How does a binder grip a surface that mixes charged side chains with greasy ones? Burying a charge costs it the company of water, so a replacement partner usually has to be found, while nonpolar groups need a close fit. The target here is an acylphosphatase from Actinomycetota, and the binder is a 114-residue nanobody.

Target sequence: MLAVRIVVTGRVQGVGFRWWAQNTARALGLAGKVRNLPDGSVEIIAQGEPDAVRRLLRFTIEQPPTTGRPGWVDDYDLTWPEPIPGRIGFSAN

Starting binder: QVQLVESGGGLVQVGGSLRLSCVVSGSISSIIEMGWYRQAPGKRREMVADIIGGGSTSYAGSVKGRFTISRDNAKKTSYLQMNNVKPEDTGVYYCRLYLRSEYWGQGTQVTVSS

Folding the sequences together gives this model.
Amino acid sequence: MLAVRIVVTGRVQGVGFRWWAQNTARALGLAGKVRNLPDGSVEIIAQGEPDAVRRLLRFTIEQPPTTGRPGWVDDYDLTWPEPIPGRIGFSAN
Amino acid sequence: QVQLVESGGGLVQVGGSLRLSCVVSGSISSIIEMGWYRQAPGKRREMVADIIGGGSTSYAGSVKGRFTISRDNAKKTSYLQMNNVKPEDTGVYYCRLYLRSEYWGQGTQVTVSS
């Protein structure tokens, strides 16, 4: 079980980014959430199998995207929190 | 300008140990993956070990149980501890880094002698 917090900056709000992230995380079997932050960035918190977390990470930050990810990612920041036991589903706020 | 500098290669006896180091320098975003690959003469470069930022590791079957990858995020360094080396471990060992694309070091030679 691995958890990650990804914060991306760039043209990432108002472009369908959160819906792409939710759909992608669900397809990878990841639990967590995605939300817009007040500073214009997007925060993703995801947990699950390490390979699935790695795939979501790569898809999220790569530029240009290979997965139909909307927007444009200028930069990113990562932290590696402890997984939350029993967490299921992936929401978008 | 990202640069990777490998060190620790050299000659080692069969059954012996070596520790390889890879230091990342330059202005970089958060590192996603660090890894080690190797190439013997006339062969393709192959994965040896991988580690992601949360500490999850994977290994080639031929080295599992003998080699250990680790990283020190504060020092931007990865390590490959090679134990119980075999002649087939001989080759040039390359450090690999992934942020948004791949970066490779110049390689460090490991030669296993009987």
């Amino acid at each position: 079980m691995l958890a990650v917090r990804i914060v991306v900056t760039g043209r990432v709000q108002g472009v369908g980014f959160r819906w792409w992230a939710q759909n992608t995380a669900r397809a990878l079997g990841l639990a967590g959430k995605v939300r817009n932050l007040p500073d214009g960035s997007v925060e993703i918190i995801a947990q699950g199998e390490p390979d699935a977390v790695r795939r979501l990470l790569r898809f999220t930050i790569e530029q240009p995207p290979t997965t139909g990810r909307p927007g444009w990612v200028d930069d990113y920041d990562l932290t590696w929190p402890e997984p939350i036991p029993g967490r299921i589903g992936f929401s978008a706020n | 300008q990202v640069q990777l500098v490998e060190s620790g290669g050299g000659l080692v006896q069969v059954g012996g140990s070596l520790r390889l180091s890879c230091v990342v320098s330059g202005s970089i975003s958060s590192i996603i993956e660090m890894g080690w690959y190797r190439q013997a003469p006339g062969k393709r470069r192959e994965m040896v070990a991988d580690i992601i930022g949360g500490g999850s590791t994977s290994y080639a079957g031929s080295v599992k149980g003998r080699f250990t990858i680790s990283r020190d995020n504060a020092k931007k360094t990865s390590y490959l501890q090679m134990n119980n080396v075999k002649p087939e471990d001989t080759g040039v060992y390359y450090c690999r880094l992934y942020l948004r694309s791949e970066y490779w070091g110049q390689g460090t030679q490991v030669t296993v002698s009987s």

Every structure and outcome below is computed, not measured. Numbering runs sequentially along each chain, without an antibody scheme. Replacements are always in the binder, and each design is built on and compared with the best design so far. That is initially the starting binder, which has no reliably predicted placement on the target.

## Design 1: position 100

How does R to V at position 100 affect the bound state?

Prediction: It is destabilised.

This swaps a long, charged CDR3 side chain for a short, branched one. Neither version docks convincingly, so contacts cannot explain the decline. The starting binder stays.

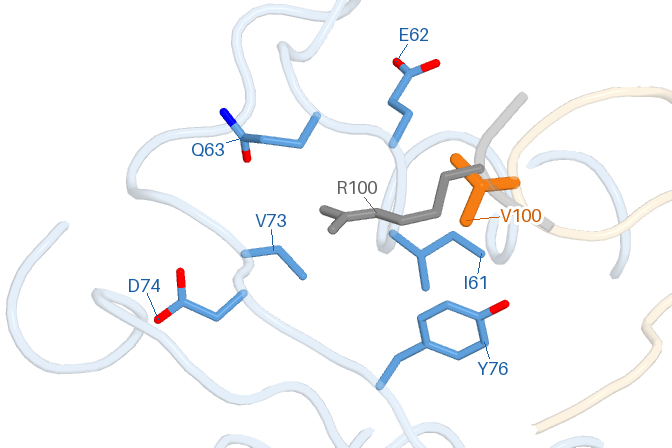
R to V at position 100 near target I61, V73 and Y76, with the old side chain gray, the new one orange and target residues blue. These views use one predicted model apiece and draw its polar contacts as dashes; the text follows the consensus of the predictions, so the two can differ.

## Design 2: positions 32 and 100

Do I to V at position 32 and R to M at position 100 make the binder stickier?

Prediction: Yes, stickier.

A credible complex appears. V32 in CDR1 rests against target L57 and Y76, and M100 also meets Y76. Both are nonpolar, which plausibly suits this patch, though their contributions cannot be separated. Both carry forward.

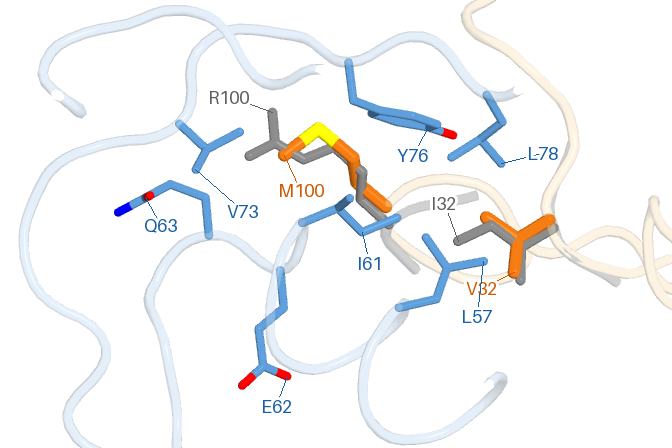
I to V at position 32 and R to M at position 100, with target L57, I61 and Y76.

## Design 3: positions 32 and 50

With V to I at position 32 and D to N at position 50, would the binder hold on more firmly?

Prediction: No, much less firmly.

The docking becomes uncertain. Isoleucine enlarges the side chain touching target L57 and Y76, while asparagine removes the CDR2 charge that paired with target R54. Either could be responsible, and both are dropped.

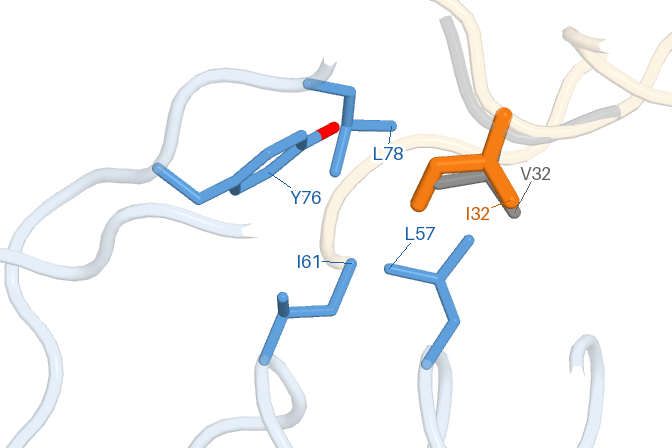
V to I at position 32, with target L57, I61, Y76 and L78.

## Design 4: positions 56 and 98

Tighter or looser binding after S to L at position 56 and Y to W at position 98?

Prediction: Neither, really.

In CDR2, leucine touches target P50 just as serine did. In CDR3, tryptophan extends tyrosine's contact with target R58 to I61 and E62. However, binder S30 loses its hydrogen bond to target L78's backbone, and binder I52 leaves target L2. Gains and losses may cancel, and neither replacement is kept.

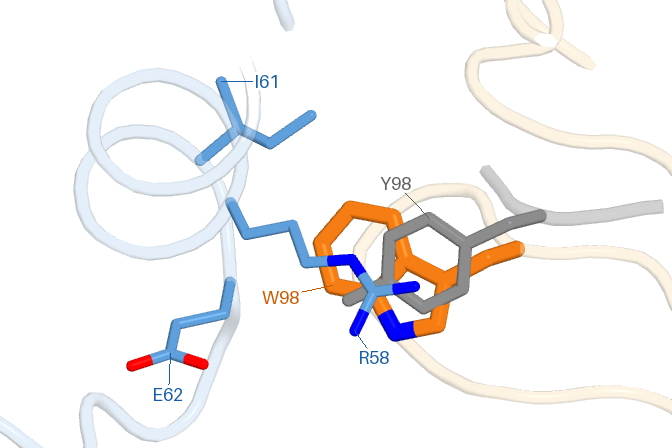
Y to W at position 98, with target R58, I61 and E62.

## Design 5: position 50

How does D to R at position 50 compare with the best design so far?

Prediction: It probably underperforms by a wide margin.

Aspartate formed a salt bridge with target R54. Arginine reverses the charge, and no dependable docking remains. Repulsion from R54, perhaps with crowding, is the likely cause. D50 stays.

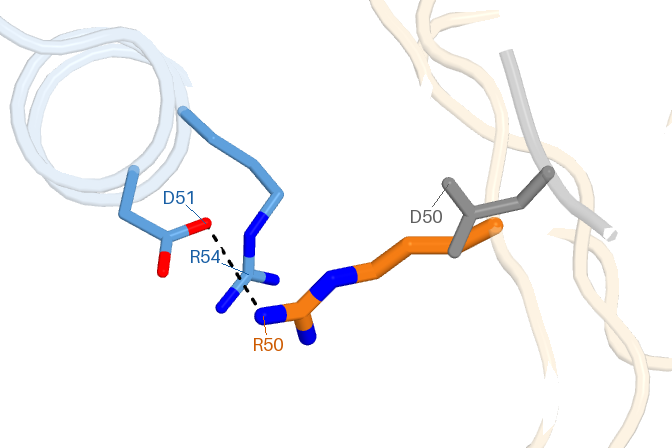
D to R at position 50, with target D51 and R54.

## Design 6: position 99

Is L to S at position 99 a help, a hindrance or neither for binding?

Prediction: A help.

This CDR3 leucine only grazed target I61 and Y76. Serine hydrogen-bonds to Y76 through both side chain and backbone, and binder I52 gains contact with target W80. A small polar group apparently uses this spot better than a loosely fitted greasy one. S99 carries forward.

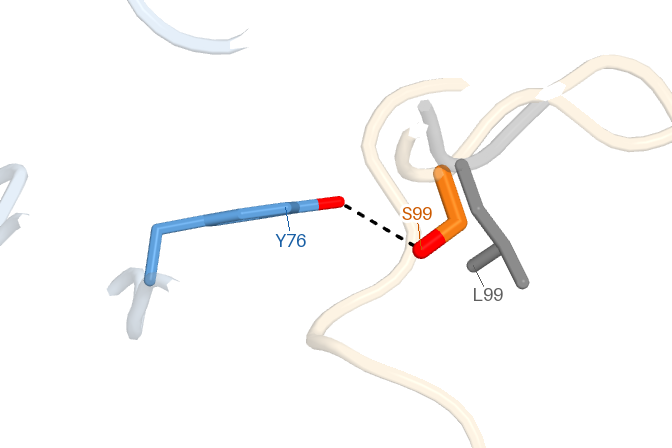
L to S at position 99, with target Y76.

## Design 7: positions 52 and 98

What do I to E at position 52 and Y to W at position 98 do to the bound state?

Prediction: It is strongly destabilised.

Binder I52 lay against target L2, R54 and W80, and binder Y98 against R58 and I61. Now the placement is unreliable. Since tryptophan was tolerated in design 4, suspicion falls on putting a charge into isoleucine's largely nonpolar surroundings. Neither is retained.

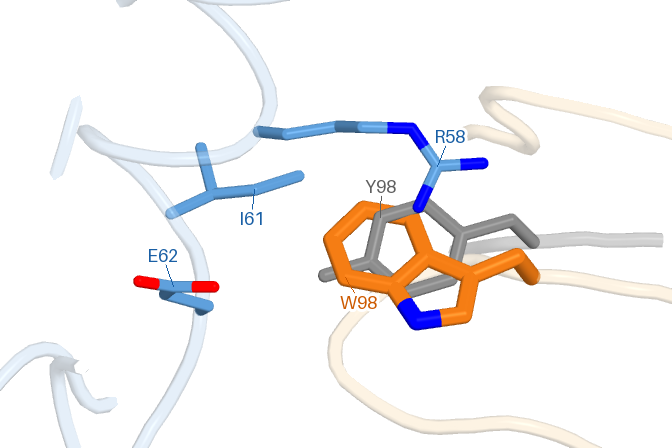
Y to W at position 98, beside target R58, I61 and E62.

## Design 8: positions 50 and 100

Is the binder stickier with D to S at position 50 and M to R at position 100?

Prediction: Yes, stickier.

Serine gives up the salt bridge to target R54 and has no consistent partner. Where methionine leaned on target Y76, arginine hydrogen-bonds to the backbones of target I61, V73 and D74, touches V73, and bonds to Y76 through its own backbone. Elsewhere, binder S56 reaches target L2, while binder V32 loses L57 and binder E33 loses its R58 salt bridge and some packing on R54.

Arginine's new bonds plausibly outweigh the losses, although the starting binder shows that R100 alone is insufficient. Both replacements carry forward.

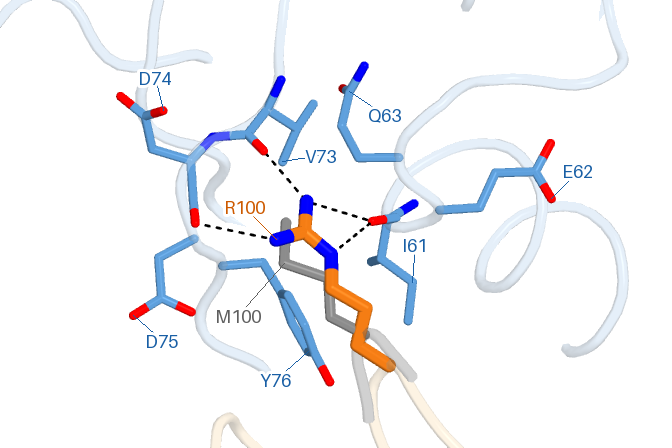
M to R at position 100, with target I61, V73, D74 and Y76.

## Design 9: positions 31 and 99

Would I to L at position 31 and S to L at position 99 give a firmer hold?

Prediction: No, a much weaker one.

Either CDR1 residue at 31 merely brushes target L78 and W80. Leucine at 99 forfeits the hydrogen bond to target Y76, and binder R100 loses its backbone bond there too. Binder S29 and S30 also lose packing, though V32 and E33 recover contacts. Together with design 6, this points to serine's importance. Both replacements are discarded.

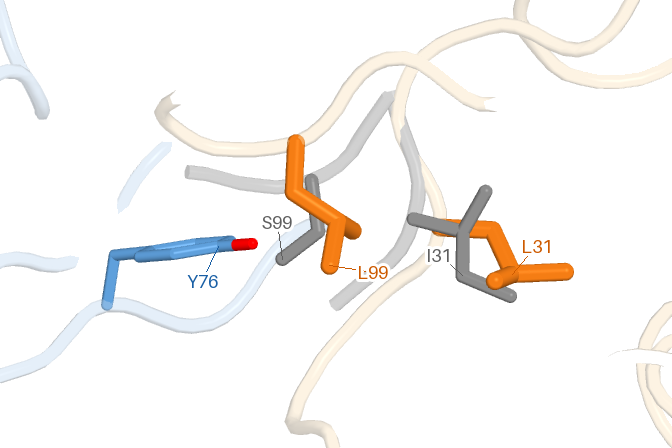
S to L at position 99 and I to L at position 31, with target Y76.

## Design 10: positions 52 and 98

Does binding tighten or loosen after I to R at position 52 and Y to T at position 98?

Prediction: It loosens greatly.

No trustworthy docking survives. Arginine would put positive charge where isoleucine touched target L2, R54 and W80, while threonine removes a ring that only skimmed target R58 and I61. Position 52 may dislike either charge, but neither test isolates it. I52 and Y98 stay.

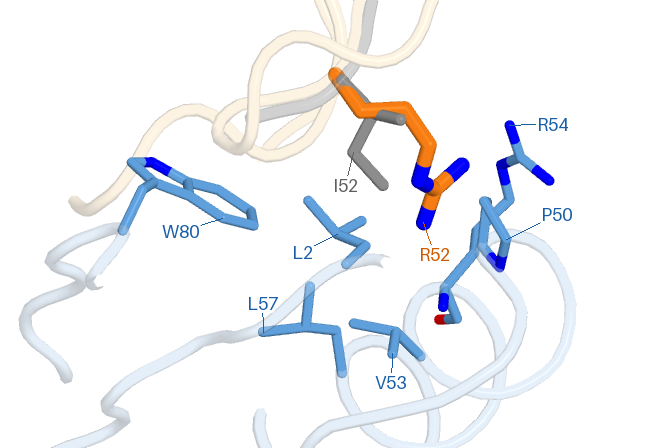
I to R at position 52, laid onto the earlier design's pose, with target L2, R54 and W80.

## Design 11: positions 29 and 98

How do S to G at position 29 and Y to W at position 98 measure up against the best design so far?

Prediction: They probably underperform it.

In CDR1, serine hydrogen-bonded to target D75 and pressed against Y76, whereas glycine hardly reaches Y76. Tryptophan sits more fully against target R58 and I61, but binder S30 lets go of target D77, and binder R100 trades its backbone bond to Y76 for packing. The extra packing seems not to repay the lost bonds, and neither replacement is kept.

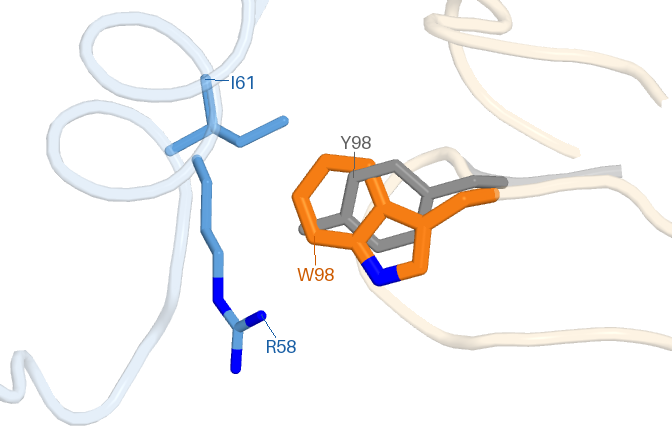
Y to W at position 98, with target R58 and I61.

## Design 12: positions 32 and 98

What is the verdict for binding on V to E at position 32 and Y to Q at position 98?

Prediction: A major hindrance.

Valine sat loosely among target L57, I61, Y76, L78 and W80. Glutamate touches L57, but probably pays to carry a charge into that greasy neighbourhood. Glutamine loses tyrosine's light contact with target R58 and I61, and binder CDR2 gives up contacts with target L2 and P50. Both are dropped.

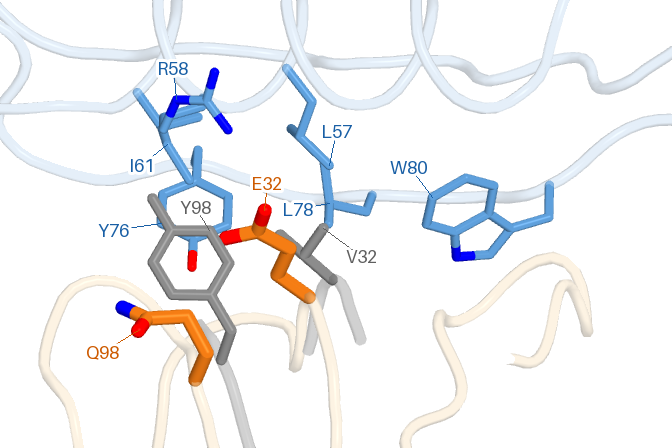
V to E at position 32 and Y to Q at position 98, with target L57, R58, I61 and Y76.

## Design 13: positions 29 and 33

How does the bound state respond to S to Y at position 29 and E to Y at position 33?

Prediction: It is severely destabilised.

Bulky rings displace two CDR1 residues with specific partners: serine bonded to target D75, and glutamate paired with target R54. The docking becomes doubtful, perhaps through crowding, the lost charge or both. Neither tyrosine stays.

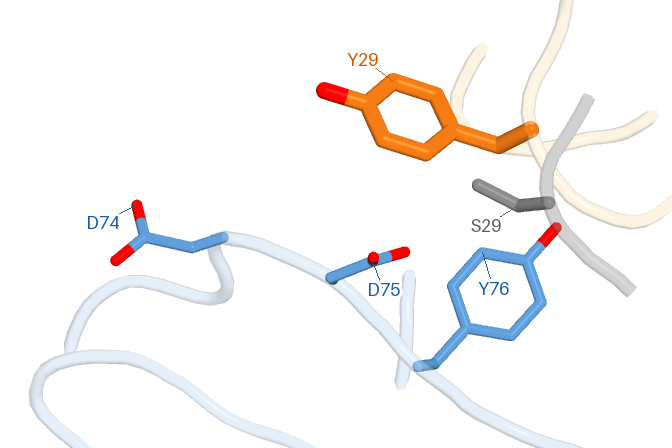
S to Y at position 29, with target D74, D75 and Y76.

## Design 14: positions 52 and 100

Do I to T at position 52 and R to L at position 100 add stickiness?

Prediction: No, the binder is far less sticky.

Threonine keeps target R54 but loses L2 and W80. Leucine touches target Y76 and retains the backbone bond, yet its side chain cannot reproduce arginine's hydrogen bonds. Binder V32 and Y98 gain packing, while S30 and S56 shed contacts. Both replacements plausibly cost something, and neither is kept.

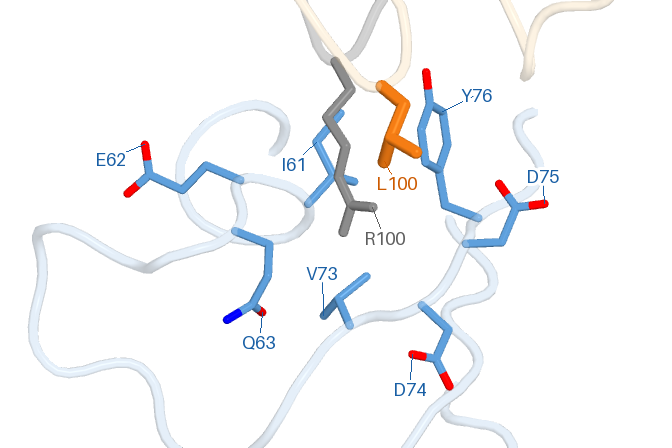
R to L at position 100, with target I61, V73, D74 and Y76.

## Design 15: position 54

With G to E at position 54, would the binder grip more firmly?

Prediction: No, about as firmly as before.

This CDR2 glycine scarcely meets target W80. Glutamate lies against the ring but finds no charged partner, so the added contact apparently buys little. Glycine stays.

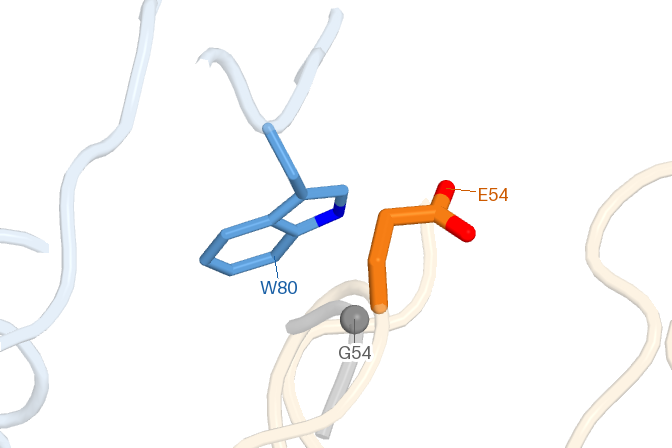
G to E at position 54, with target W80.

## Design 16: positions 33 and 55

Tighter or looser after E to D at position 33 and G to S at position 55?

Prediction: Tighter.

Aspartate preserves glutamate's salt bridge with target R54 and also packs against it. Neither residue at 55, in CDR2, makes lasting target contact. Binder V32 and Y98 settle against target L57 and R58, while binder S30 loses its bond to D77 and binder S56 leaves L2 and P50. The shorter acid may seat the binder better, though serine could act indirectly. Both carry forward.

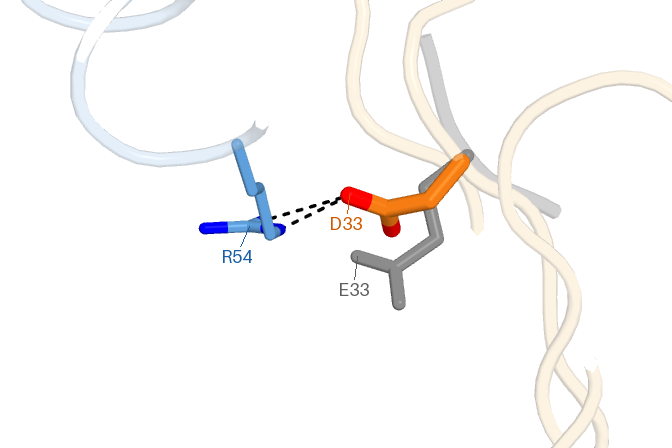
E to D at position 33, with target R54.

## Design 17: positions 32 and 98

Against the best design so far, how do V to Y at position 32 and Y to E at position 98 fare?

Prediction: They probably underperform badly.

Valine's contact with target L57 and tyrosine's with target R58 give way to an uncertain placement. A ring at 32 may be too large, and any attraction between glutamate and R58 does not rescue the pair. Both are dropped.

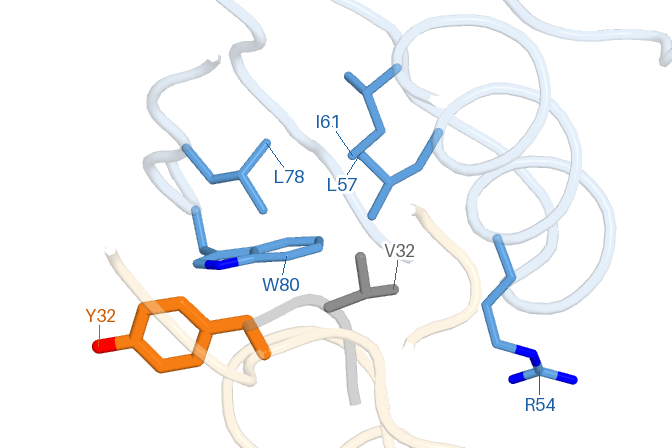
V to Y at position 32, with target R54, L57, I61, L78 and W80.

## Design 18: positions 30 and 99

Do S to G at position 30 and S to T at position 99 help or hinder binding?

Prediction: They hinder it.

Glycine in CDR1 keeps the backbone bond to target Y76, but loses serine's packing along Y76, D77 and L78 and its bond to L78's backbone. Threonine has a hydroxyl yet misses serine's bond to Y76, perhaps because its extra methyl group alters the fit. Both serines stay.

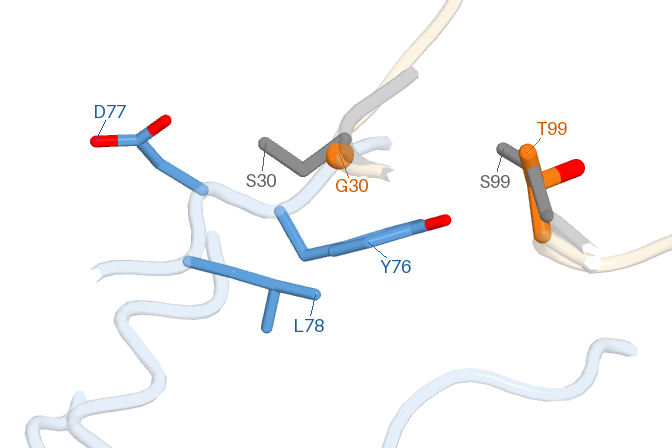
S to G at position 30 and S to T at position 99, with target Y76, D77 and L78.

## What this target wants

Design 16 is the best overall, with a confidently modelled interface and far better predicted binding than the start. It carries V32, D33, S50, S55 and S99.

Final binder: QVQLVESGGGLVQVGGSLRLSCVVSGSISSIVDMGWYRQAPGKRREMVASIIGGSSTSYAGSVKGRFTISRDNAKKTSYLQMNNVKPEDTGVYYCRLYSRSEYWGQGTQVTVSS

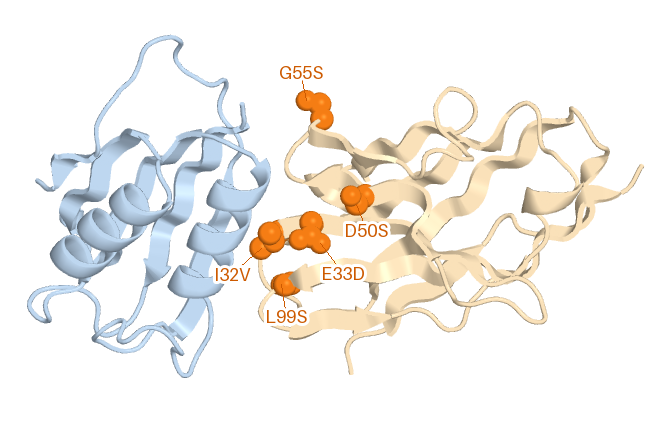
The whole final complex, with the target pale blue, the binder pale orange and side chains that differ from the start as orange spheres.

The predictions favor hydrogen bonding along the target strand from D74 to L78. Small serines at binder positions 29, 30 and 99 engage D75, Y76 and L78, while binder R100 reaches the backbones of target I61, V73 and D74.

For packing, they favor a compact nonpolar residue at binder position 32 against target L57, isoleucine at 52 against L2, R54 and W80, and an aromatic ring at 98 against R58, where tryptophan shows no advantage over tyrosine. A short acid at 33 pairs with target R54, although binder R96 remains close to that like charge.

The clearest things to avoid are arginine at binder position 50 and leucine at 99. On the less certain evidence of paired replacements, the predictions also disfavor charge at 32 or 52, bulky rings at 29, 32 or 33, glycine at 29 or 30, and losing the ring at 98.